Student: The target is a nucleotidyltransferase from the bacterial candidate phyla: MKKDNSLFLNHILQAIEDIEDYIKDTSSQEDFTTDKKTHNAVLRSFQVIGEAANNLDEDFLNIQTDIEWEKVIGMRNFIIHEYFGVDLKIVWDTIKEDLPSFKENIKKLLKDLSPTT

The starting design is a 75-residue minibinder: MKRSAQSRFFEKLIKSLQVPVINEMLKDAGLDDLYEIKPEDVTDDNIDEYQRIAMEYLENPEDYDLEELLELLRR

This is the structural model for those sequences.
């Protein structure tokens, strides 16, 4: 049970790191919105984040109220449906403003679950 | 880490994804001349309800609960 949460939190962390790698050479919002390979890869990584979050234990989700897990999970479904009209400018803003702090929260959750005890 | 702005990760993105789904529902119902929501219409008080309604529509786009949406819009 504890290892299952760590597994899916590591999937989330891997997806975050993939996004960072995909945009490593992307210099601007305009470059991101016109680079179909990059923004499609990023959108797929957000779907992975939502899917991995969906596999977390309900008890774990209820304890970790600092992250709105139900909304993170729902992003997968909205992105699949919104594939044709996702606002890529907002995706870029989300990467630049939210993703670093989200990554740090995931790393802290991993530390809290596993190796310190 | 305590109840900071960071704890509402992806809020702008999530709202941006809900709004078109809700407006699609209204268009499918023939009500897009009377109702339209915008990102500012999604608030802390209703974001969970819009999310549930939108997710239900995505699961059953041919058989969605319009009455629940209209009740929310009237608030």

How does it sit?

Tutor: The binder's opening loop sets Phe9 and Phe10 against a largely hydrophobic patch around target Phe102. Its first helix runs past target Met75, Ile79 and Ile90, while its second covers target Lys71 and Phe78. Every structure and every effect on binding here is computed, not measured.

Student: Binder Leu13 touches target Ile90 and Thr94, Val21 touches target Phe78 and Glu82, and Leu58 touches target Asn77, Phe78 and His81. Can you tell me whether Leu13Gln, Val21Arg and Leu58Thr together improve or worsen binding?

Tutor: They worsen predicted binding greatly, and the mutant has no reliable placement. Making these hydrophobic contacts polar probably costs burial, though no one mutation can be blamed.

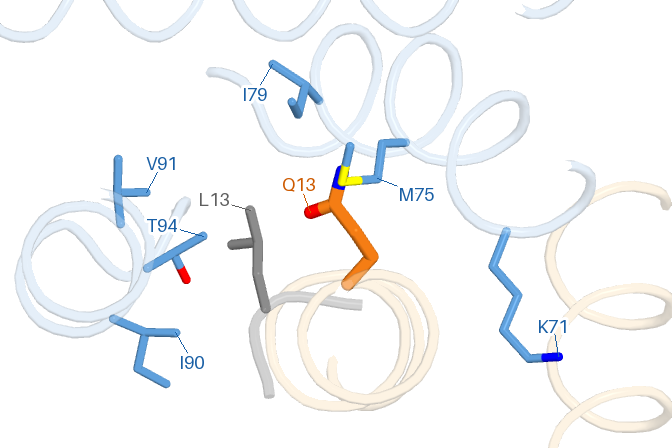
Leu13Gln, overlaid on the earlier pose near target Ile90 and Thr94, with the old side chain gray, the new one orange and target residues blue. Throughout, dashed lines are the polar contacts of just the one model drawn; the text counts only contacts that most of the models share.

Student: Binder Ser7 meets target Asp66, Ile14 meets target Lys71 and Met75, and Met55 meets target Gly74, Asn77 and Phe78. Would a Ser7Ala, Ile14Gln, Met55Gln mutant lose grip?

Tutor: Yes, its predicted grip loosens sharply, leaving the pose uncertain. The glutamines may be too polar beside target Met75 and Phe78.

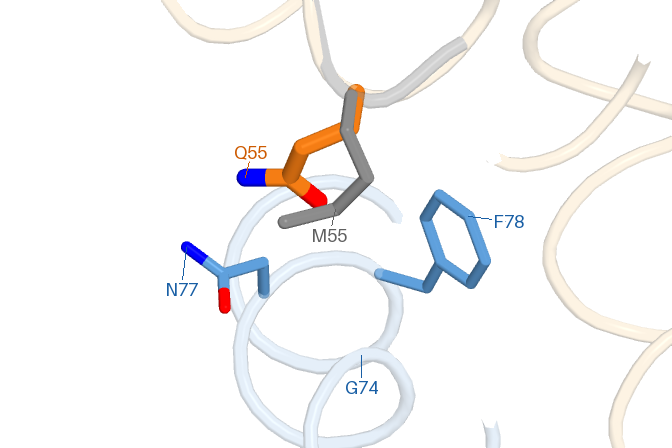
Met55Gln, overlaid on the earlier pose by target Gly74, Asn77 and Phe78.

Student: Binder Phe9 lies against target Ile67, Ser101, Phe102 and Asn105, while Tyr57 grazes target His81. Is Phe9Leu with Tyr57Phe worse at binding than the incumbent, our best design so far?

Tutor: Yes, far worse in the prediction, with no dependable pose. Leucine may fill the ring's space poorly, although the lost tyrosine hydroxyl could also matter.

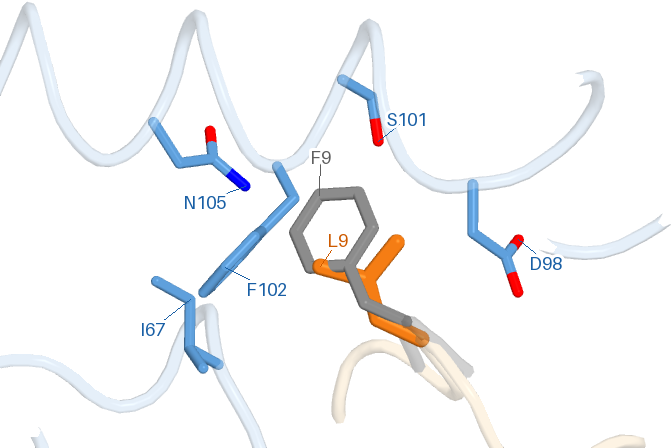
Phe9Leu with target Ile67, Phe102 and Asn105.

Student: Binder Arg3 has no lasting contact, Gln18 touches target Phe78, and Leu58 sits by target Phe78 and His81. How do Arg3Ala, Gln18Asn and Leu58His look for binding?

Tutor: Poor; predicted binding deteriorates badly, and no convincing complex emerges. A shorter amide and a polar ring might cover target Phe78 less well.

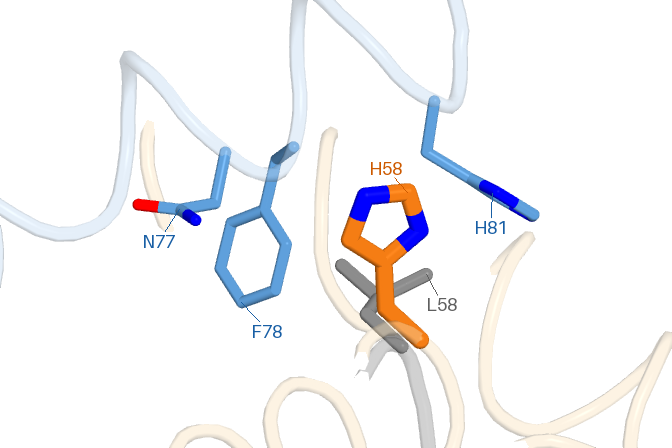
Leu58His, overlaid on the earlier pose by target Asn77, Phe78 and His81.

Student: Binder Glu24 touches and hydrogen-bonds to target His81. Briefly: Glu24Ser and binding?

Tutor: It improves predicted binding, so this mutant becomes the incumbent. Ser24 hydrogen-bonds to target Glu82 instead. A small hydroxyl probably suits that acidic neighbor better than another negative charge does.

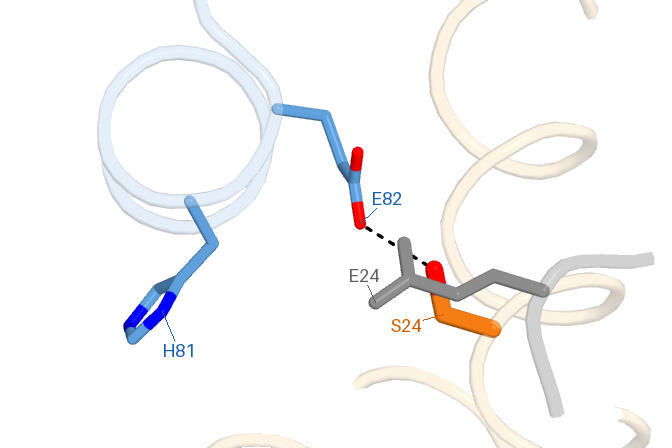
Glu24Ser with target His81 and Glu82.

Student: Binder Gln6 brushes target Asp66, and Pro20 rests on target Glu82. Do Gln6Lys and Pro20Asn improve or worsen binding?

Tutor: They improve it in the prediction, and both carry forward. Lys6 finds no stable partner here, whereas Asn20 keeps the Glu82 contact and hydrogen-bonds to the backbone of target Gly85. Proline cannot donate such a bond, so that may explain the gain, though the mutations come as a pair.

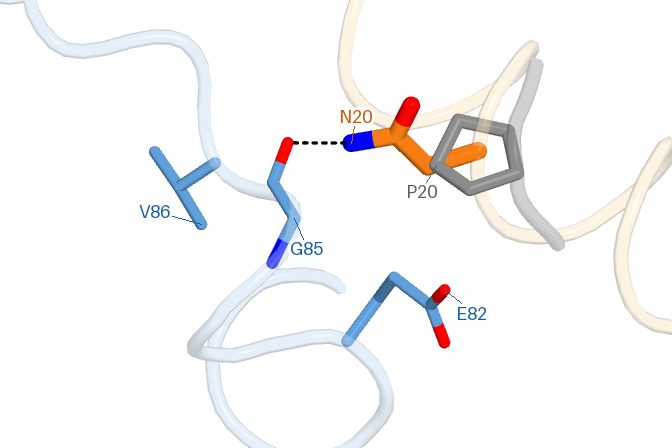
Pro20Asn with target Glu82, Gly85 and Val86.

Student: Binder Phe9 still lies by target Phe102, Leu13 now touches target Phe46, Ile90 and Thr94, and Ser16 skims target Asp87 and Ile90. Would a Phe9Tyr, Leu13Phe, Ser16His mutant lose grip?

Tutor: No, its predicted grip tightens, and it becomes the incumbent. Tyr9 keeps the ring contacts and adds a hydrogen bond to target Asn105. Phe13 extends to target Met75, Ile79, Val86 and Val91, while His16 hydrogen-bonds to the backbone of target Gly85 and Asp87. A fuller hydrophobic pocket with bonds around its rim plausibly accounts for the shared gain.

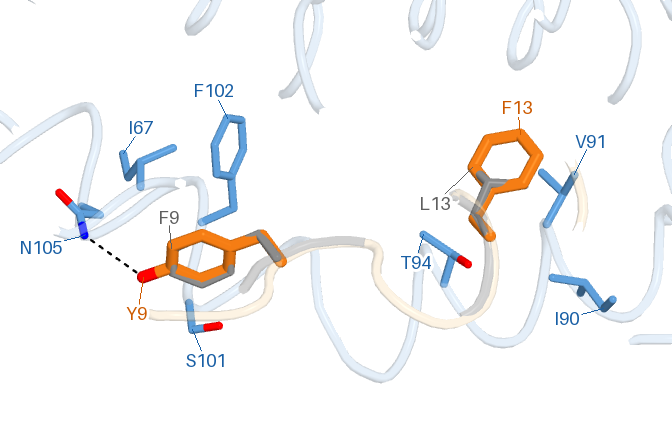
Leu13Phe and Phe9Tyr with target Ile90, Val91, Phe102 and Asn105.

Student: Binder Tyr9 engages target Phe102 and Asn105, and Leu17 touches target Met75, Phe78 and Ile79. Is Tyr9Arg with Leu17Lys worse than the incumbent?

Tutor: Yes, its predicted binding is much worse, and its position is unresolved. Both mutations bring charge onto largely nonpolar surfaces, where shedding water is probably costly.

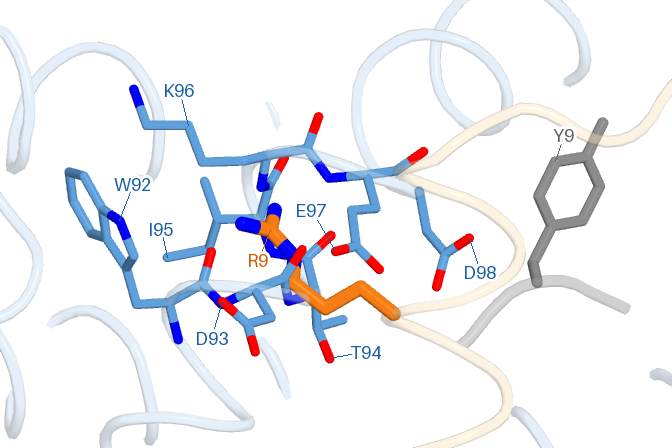
Tyr9Arg, overlaid on the earlier pose with target Trp92 through Asp98.

Student: Binder Ile14 touches target Lys71 and Met75. How does Ile14Leu look?

Tutor: Poor; predicted binding deteriorates. Leu14 keeps those partners, but binder His16 loses target Val86 and binder Leu17 loses target Met75. The different branching may nudge the helix, so shape seems to matter as well as hydrophobicity.

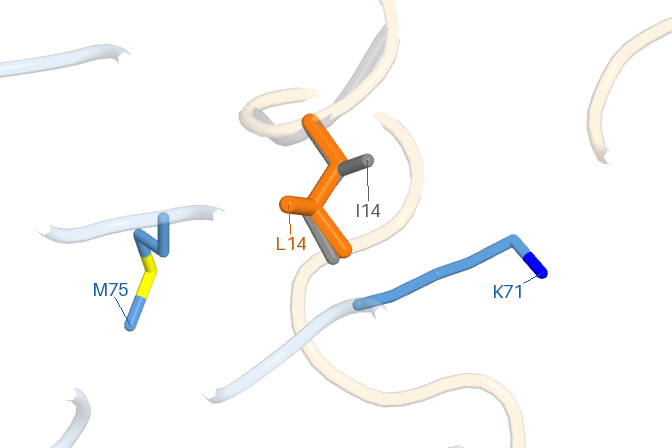
Ile14Leu with target Lys71 and Met75.

Student: Binder Phe13 fills its pocket, Ser24 bonds to target Glu82, and Met55 meets target Gly74, Asn77 and Phe78. Briefly: Phe13Trp, Ser24Thr and Met55His, and binding?

Tutor: They severely impair predicted binding. Trp13 reaches target Leu43 but loses Val86, Thr24 trades the Glu82 bond for contact with target Phe84, and His55 retains only target Asn77. Binder His16 also loses its backbone bonds. Tryptophan may wedge the helix away, but the other losses could matter as much.

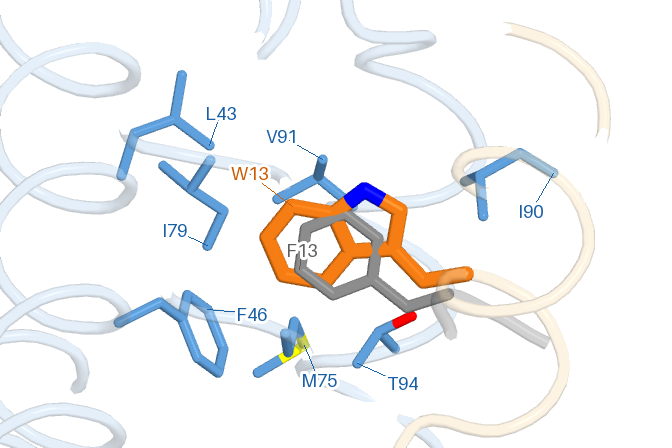
Phe13Trp with target Leu43, Phe46, Ile79 and Ile90.

Student: Binder Lys6 now touches target Thr65 and Glu68, Tyr9 spans target Ile67, Ser101, Phe102 and Asn105, and Ile47 meets target Lys71. Do Lys6Arg, Tyr9Glu and Ile47Met improve or worsen binding?

Tutor: They worsen it greatly in the prediction. Arg6 and Met47 keep their partners. Glu9 hydrogen-bonds to target Asn105 and the Phe102 backbone, but gives up Ile67 and Ser101. Hydrogen bonds apparently cannot replace the ring's broad contact.

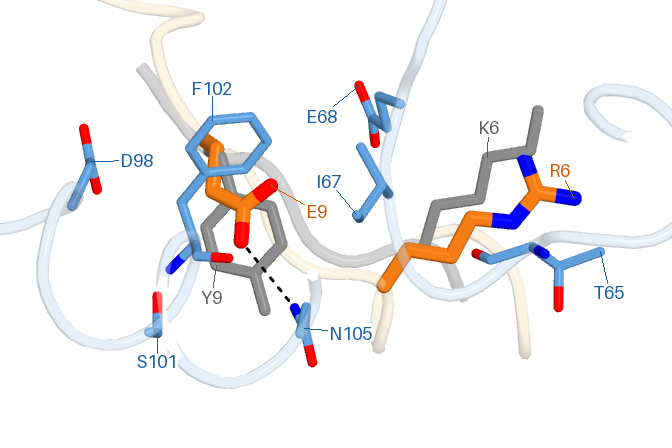
Tyr9Glu and Lys6Arg with target Thr65, Glu68, Phe102 and Asn105.

Student: Binder Arg3 now forms a salt bridge with target Glu68, Phe10 nestles among target Phe46, Met75, Leu99 and Phe102, and Leu58 adjoins target His81. Would an Arg3Asn, Phe10Ile, Leu58Tyr mutant lose grip?

Tutor: Yes, its predicted grip loosens drastically, with no trustworthy pose. Isoleucine may underfill the pocket, but the lost charge and bulkier tyrosine are also suspects.

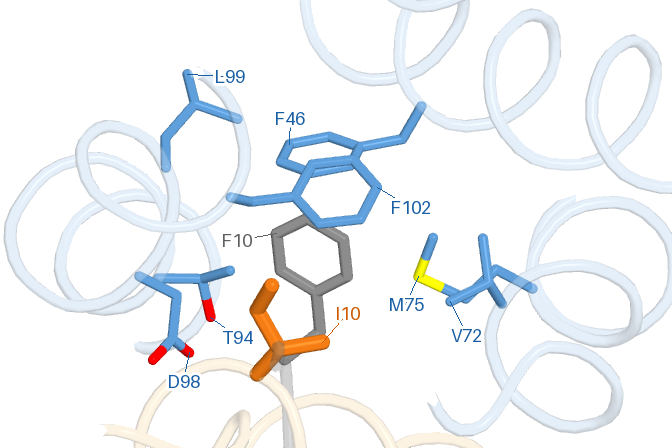
Phe10Ile, overlaid on the earlier pose by target Phe46, Leu99 and Phe102.

Student: Binder Ser7 shares a backbone bond with target Asp66, Leu17 touches target Met75, Phe78 and Ile79, and Asp48 pairs with target Lys71. Is the Ser7Asp, Leu17Phe, Asp48Glu mutant worse than the incumbent?

Tutor: Yes, far worse in predicted binding. Asp7's backbone bond moves to target Glu68, and Glu48 loses the salt bridge while remaining near acidic target Glu70. Phe17 touches only target Phe78 and Gly85, and binder Phe10 and Phe13 lose some pocket contacts. The larger ring may fit badly, with charge repulsion adding to the cost.

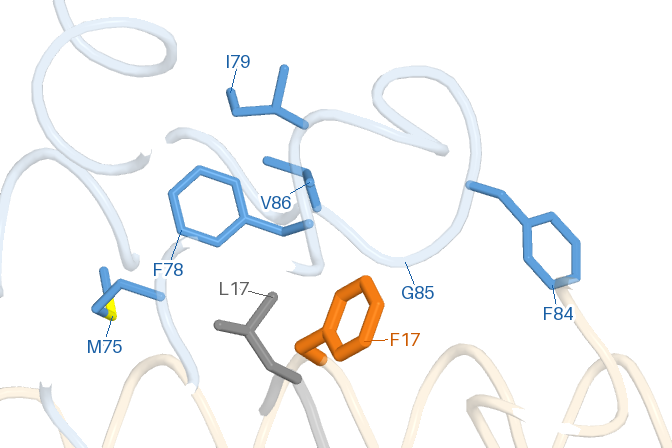
Leu17Phe with target Met75, Phe78, Ile79 and Gly85.

Student: Binder Phe10 occupies the pocket by target Leu99 and Phe102, and Tyr57 just reaches target His81. How do Phe10Val and Tyr57His look?

Tutor: Poor; predicted binding collapses, and the pose is indeterminate. Since Tyr57 makes so little contact, I suspect the space valine leaves empty, which would also fit Phe10Ile.

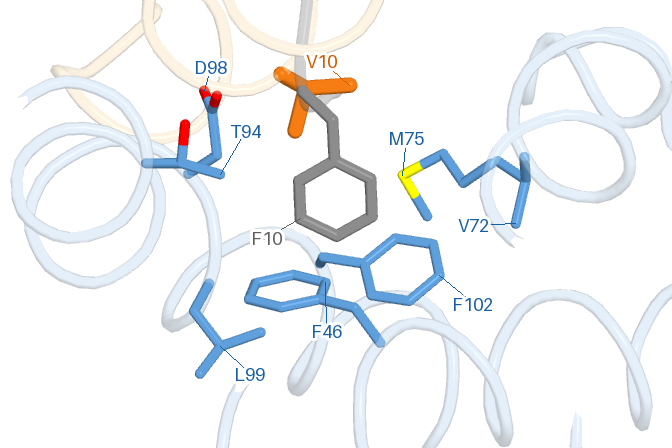
Phe10Val, overlaid on the earlier pose by target Phe46, Leu99 and Phe102.

Student: Binder Phe13 sits among target Phe46, Met75, Ile79 and Ile90, and Ser24 bonds to target Glu82. Briefly: Phe13Glu with Ser24Lys, and binding?

Tutor: They strongly impair predicted binding. Lys24 makes a salt bridge with target Glu82, but Glu13 touches only target Ile90, and binder His16 loses its backbone bonds. A surface charge pair probably cannot repay an emptied hydrophobic pocket.

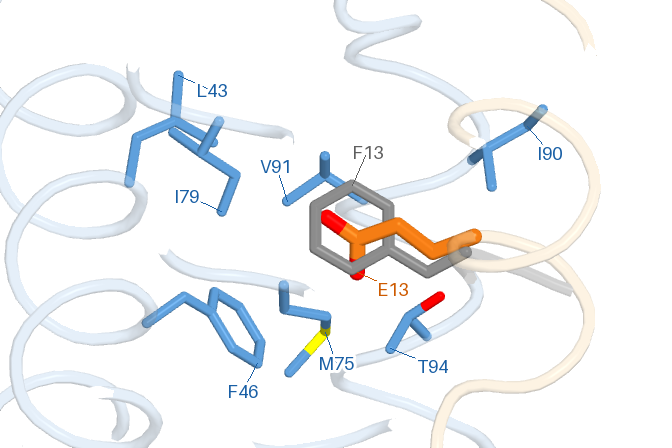
Phe13Glu with target Phe46, Met75, Ile79 and Ile90.

Student: Binder Lys6 touches target Thr65 and Glu68, Ser7 bonds to target Asp66, and Leu58 meets target Asn77, Phe78 and His81. Do Lys6Arg, Ser7Asn and Leu58Val improve or worsen binding?

Tutor: They improve predicted binding, giving a new incumbent. Arg6 has no persistent contact, Asn7 bonds to the Asp66 backbone, and Val58 keeps Phe78 and His81. Binder Tyr57 now rests against target His81, perhaps helped by its smaller neighbor, but the contacts do not clearly explain the gain.

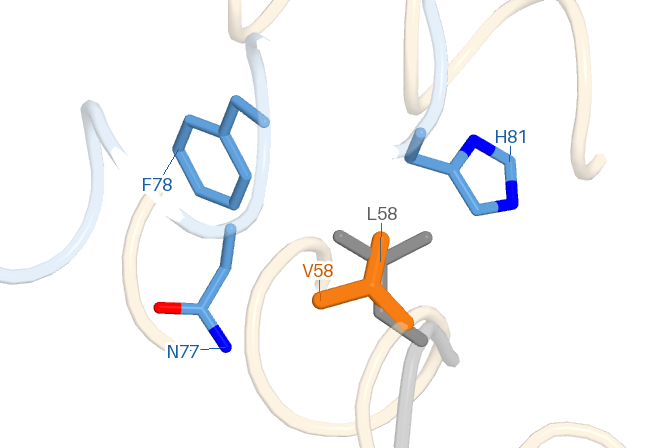
Leu58Val with target Asn77, Phe78 and His81.

Student: Binder Asn7 bonds to target Asp66, and Ile14 touches target Lys71 and Met75. Would Asn7Leu with Ile14Phe lose grip?

Tutor: Yes, the predicted grip loosens enormously, and the binder cannot be placed with confidence. A ring may crowd the site where even leucine fares worse than isoleucine.

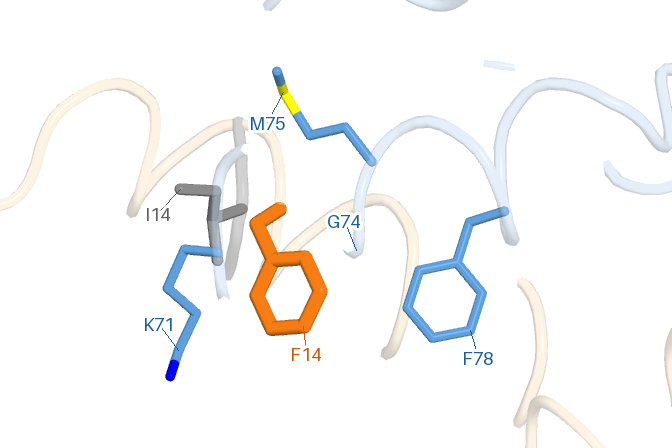
Ile14Phe with target Lys71, Gly74, Met75 and Phe78.

Student: Binder Asn7 has that Asp66 bond, while Lys12 touches target Ile90 and pairs with target Asp93. Is Asn7Leu with Lys12Arg worse than the incumbent?

Tutor: No, their predicted binding is comparable, and the incumbent stays. Leu7 bonds to Asp66 through its backbone, and Arg12 preserves lysine's contacts. Leucine's acceptance here points to Ile14Phe as the previous mutant's problem.

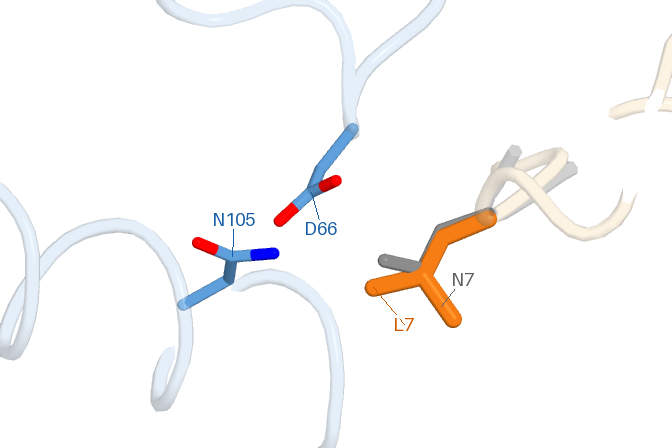
Asn7Leu with target Asp66 and Asn105.

Student: Binder Leu17 touches target Met75, Phe78 and Ile79. How does Leu17Ala look?

Tutor: Poor; predicted binding falls steeply. Ala17 reaches only Phe78, while binder Phe10 loses target Leu99 and binder Phe13 loses target Phe46 and Thr94. Leucine seems to fill its own niche and help seat both rings.

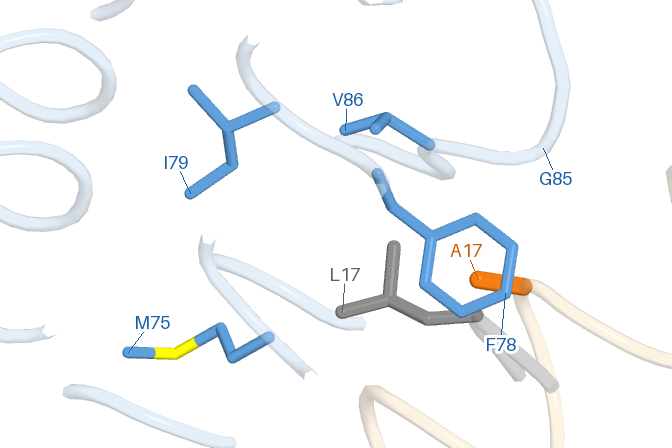
Leu17Ala with target Met75, Phe78 and Ile79.

Student: Which design is best overall?

Tutor: The incumbent carrying Gln6Arg, Ser7Asn, Phe9Tyr, Leu13Phe, Ser16His, Pro20Asn, Glu24Ser and Leu58Val. Its modelled interface is confident, and its predicted binding is far better than the starting design's.

Its sequence is: MKRSARNRYFEKFIKHLQVNVINSMLKDAGLDDLYEIKPEDVTDDNIDEYQRIAMEYVENPEDYDLEELLELLRR

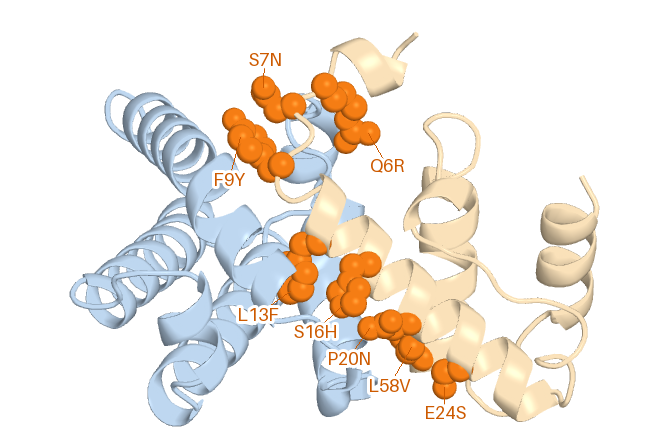
The final complex, with the target pale blue, the binder pale orange and side chains that differ from the start as orange spheres.

Student: So what does this target want from a binder?

Tutor: The predictions favor a closely fitted hydrophobic core: an aromatic ring at binder position 9 beside target Phe102, phenylalanines at 10 and 13 in the pockets by target Phe46, and Ile14 and Leu17 against target Met75. The single mutations make 14 and 17 the clearest cases. Binder Val21, Met55 and Val58 provide nonpolar cover for target Phe78.

At the rim, they favor hydrogen-bonding side chains, with binder His16 and Asn20 at the target's Gly85 loop and Ser24 at target Glu82. The best design also keeps salt bridges from binder Lys12 to target Asp93 and binder Asp48 to target Lys71. The predictions argue against putting charged or polar groups in the core, shrinking its side chains, or enlarging those that already fit.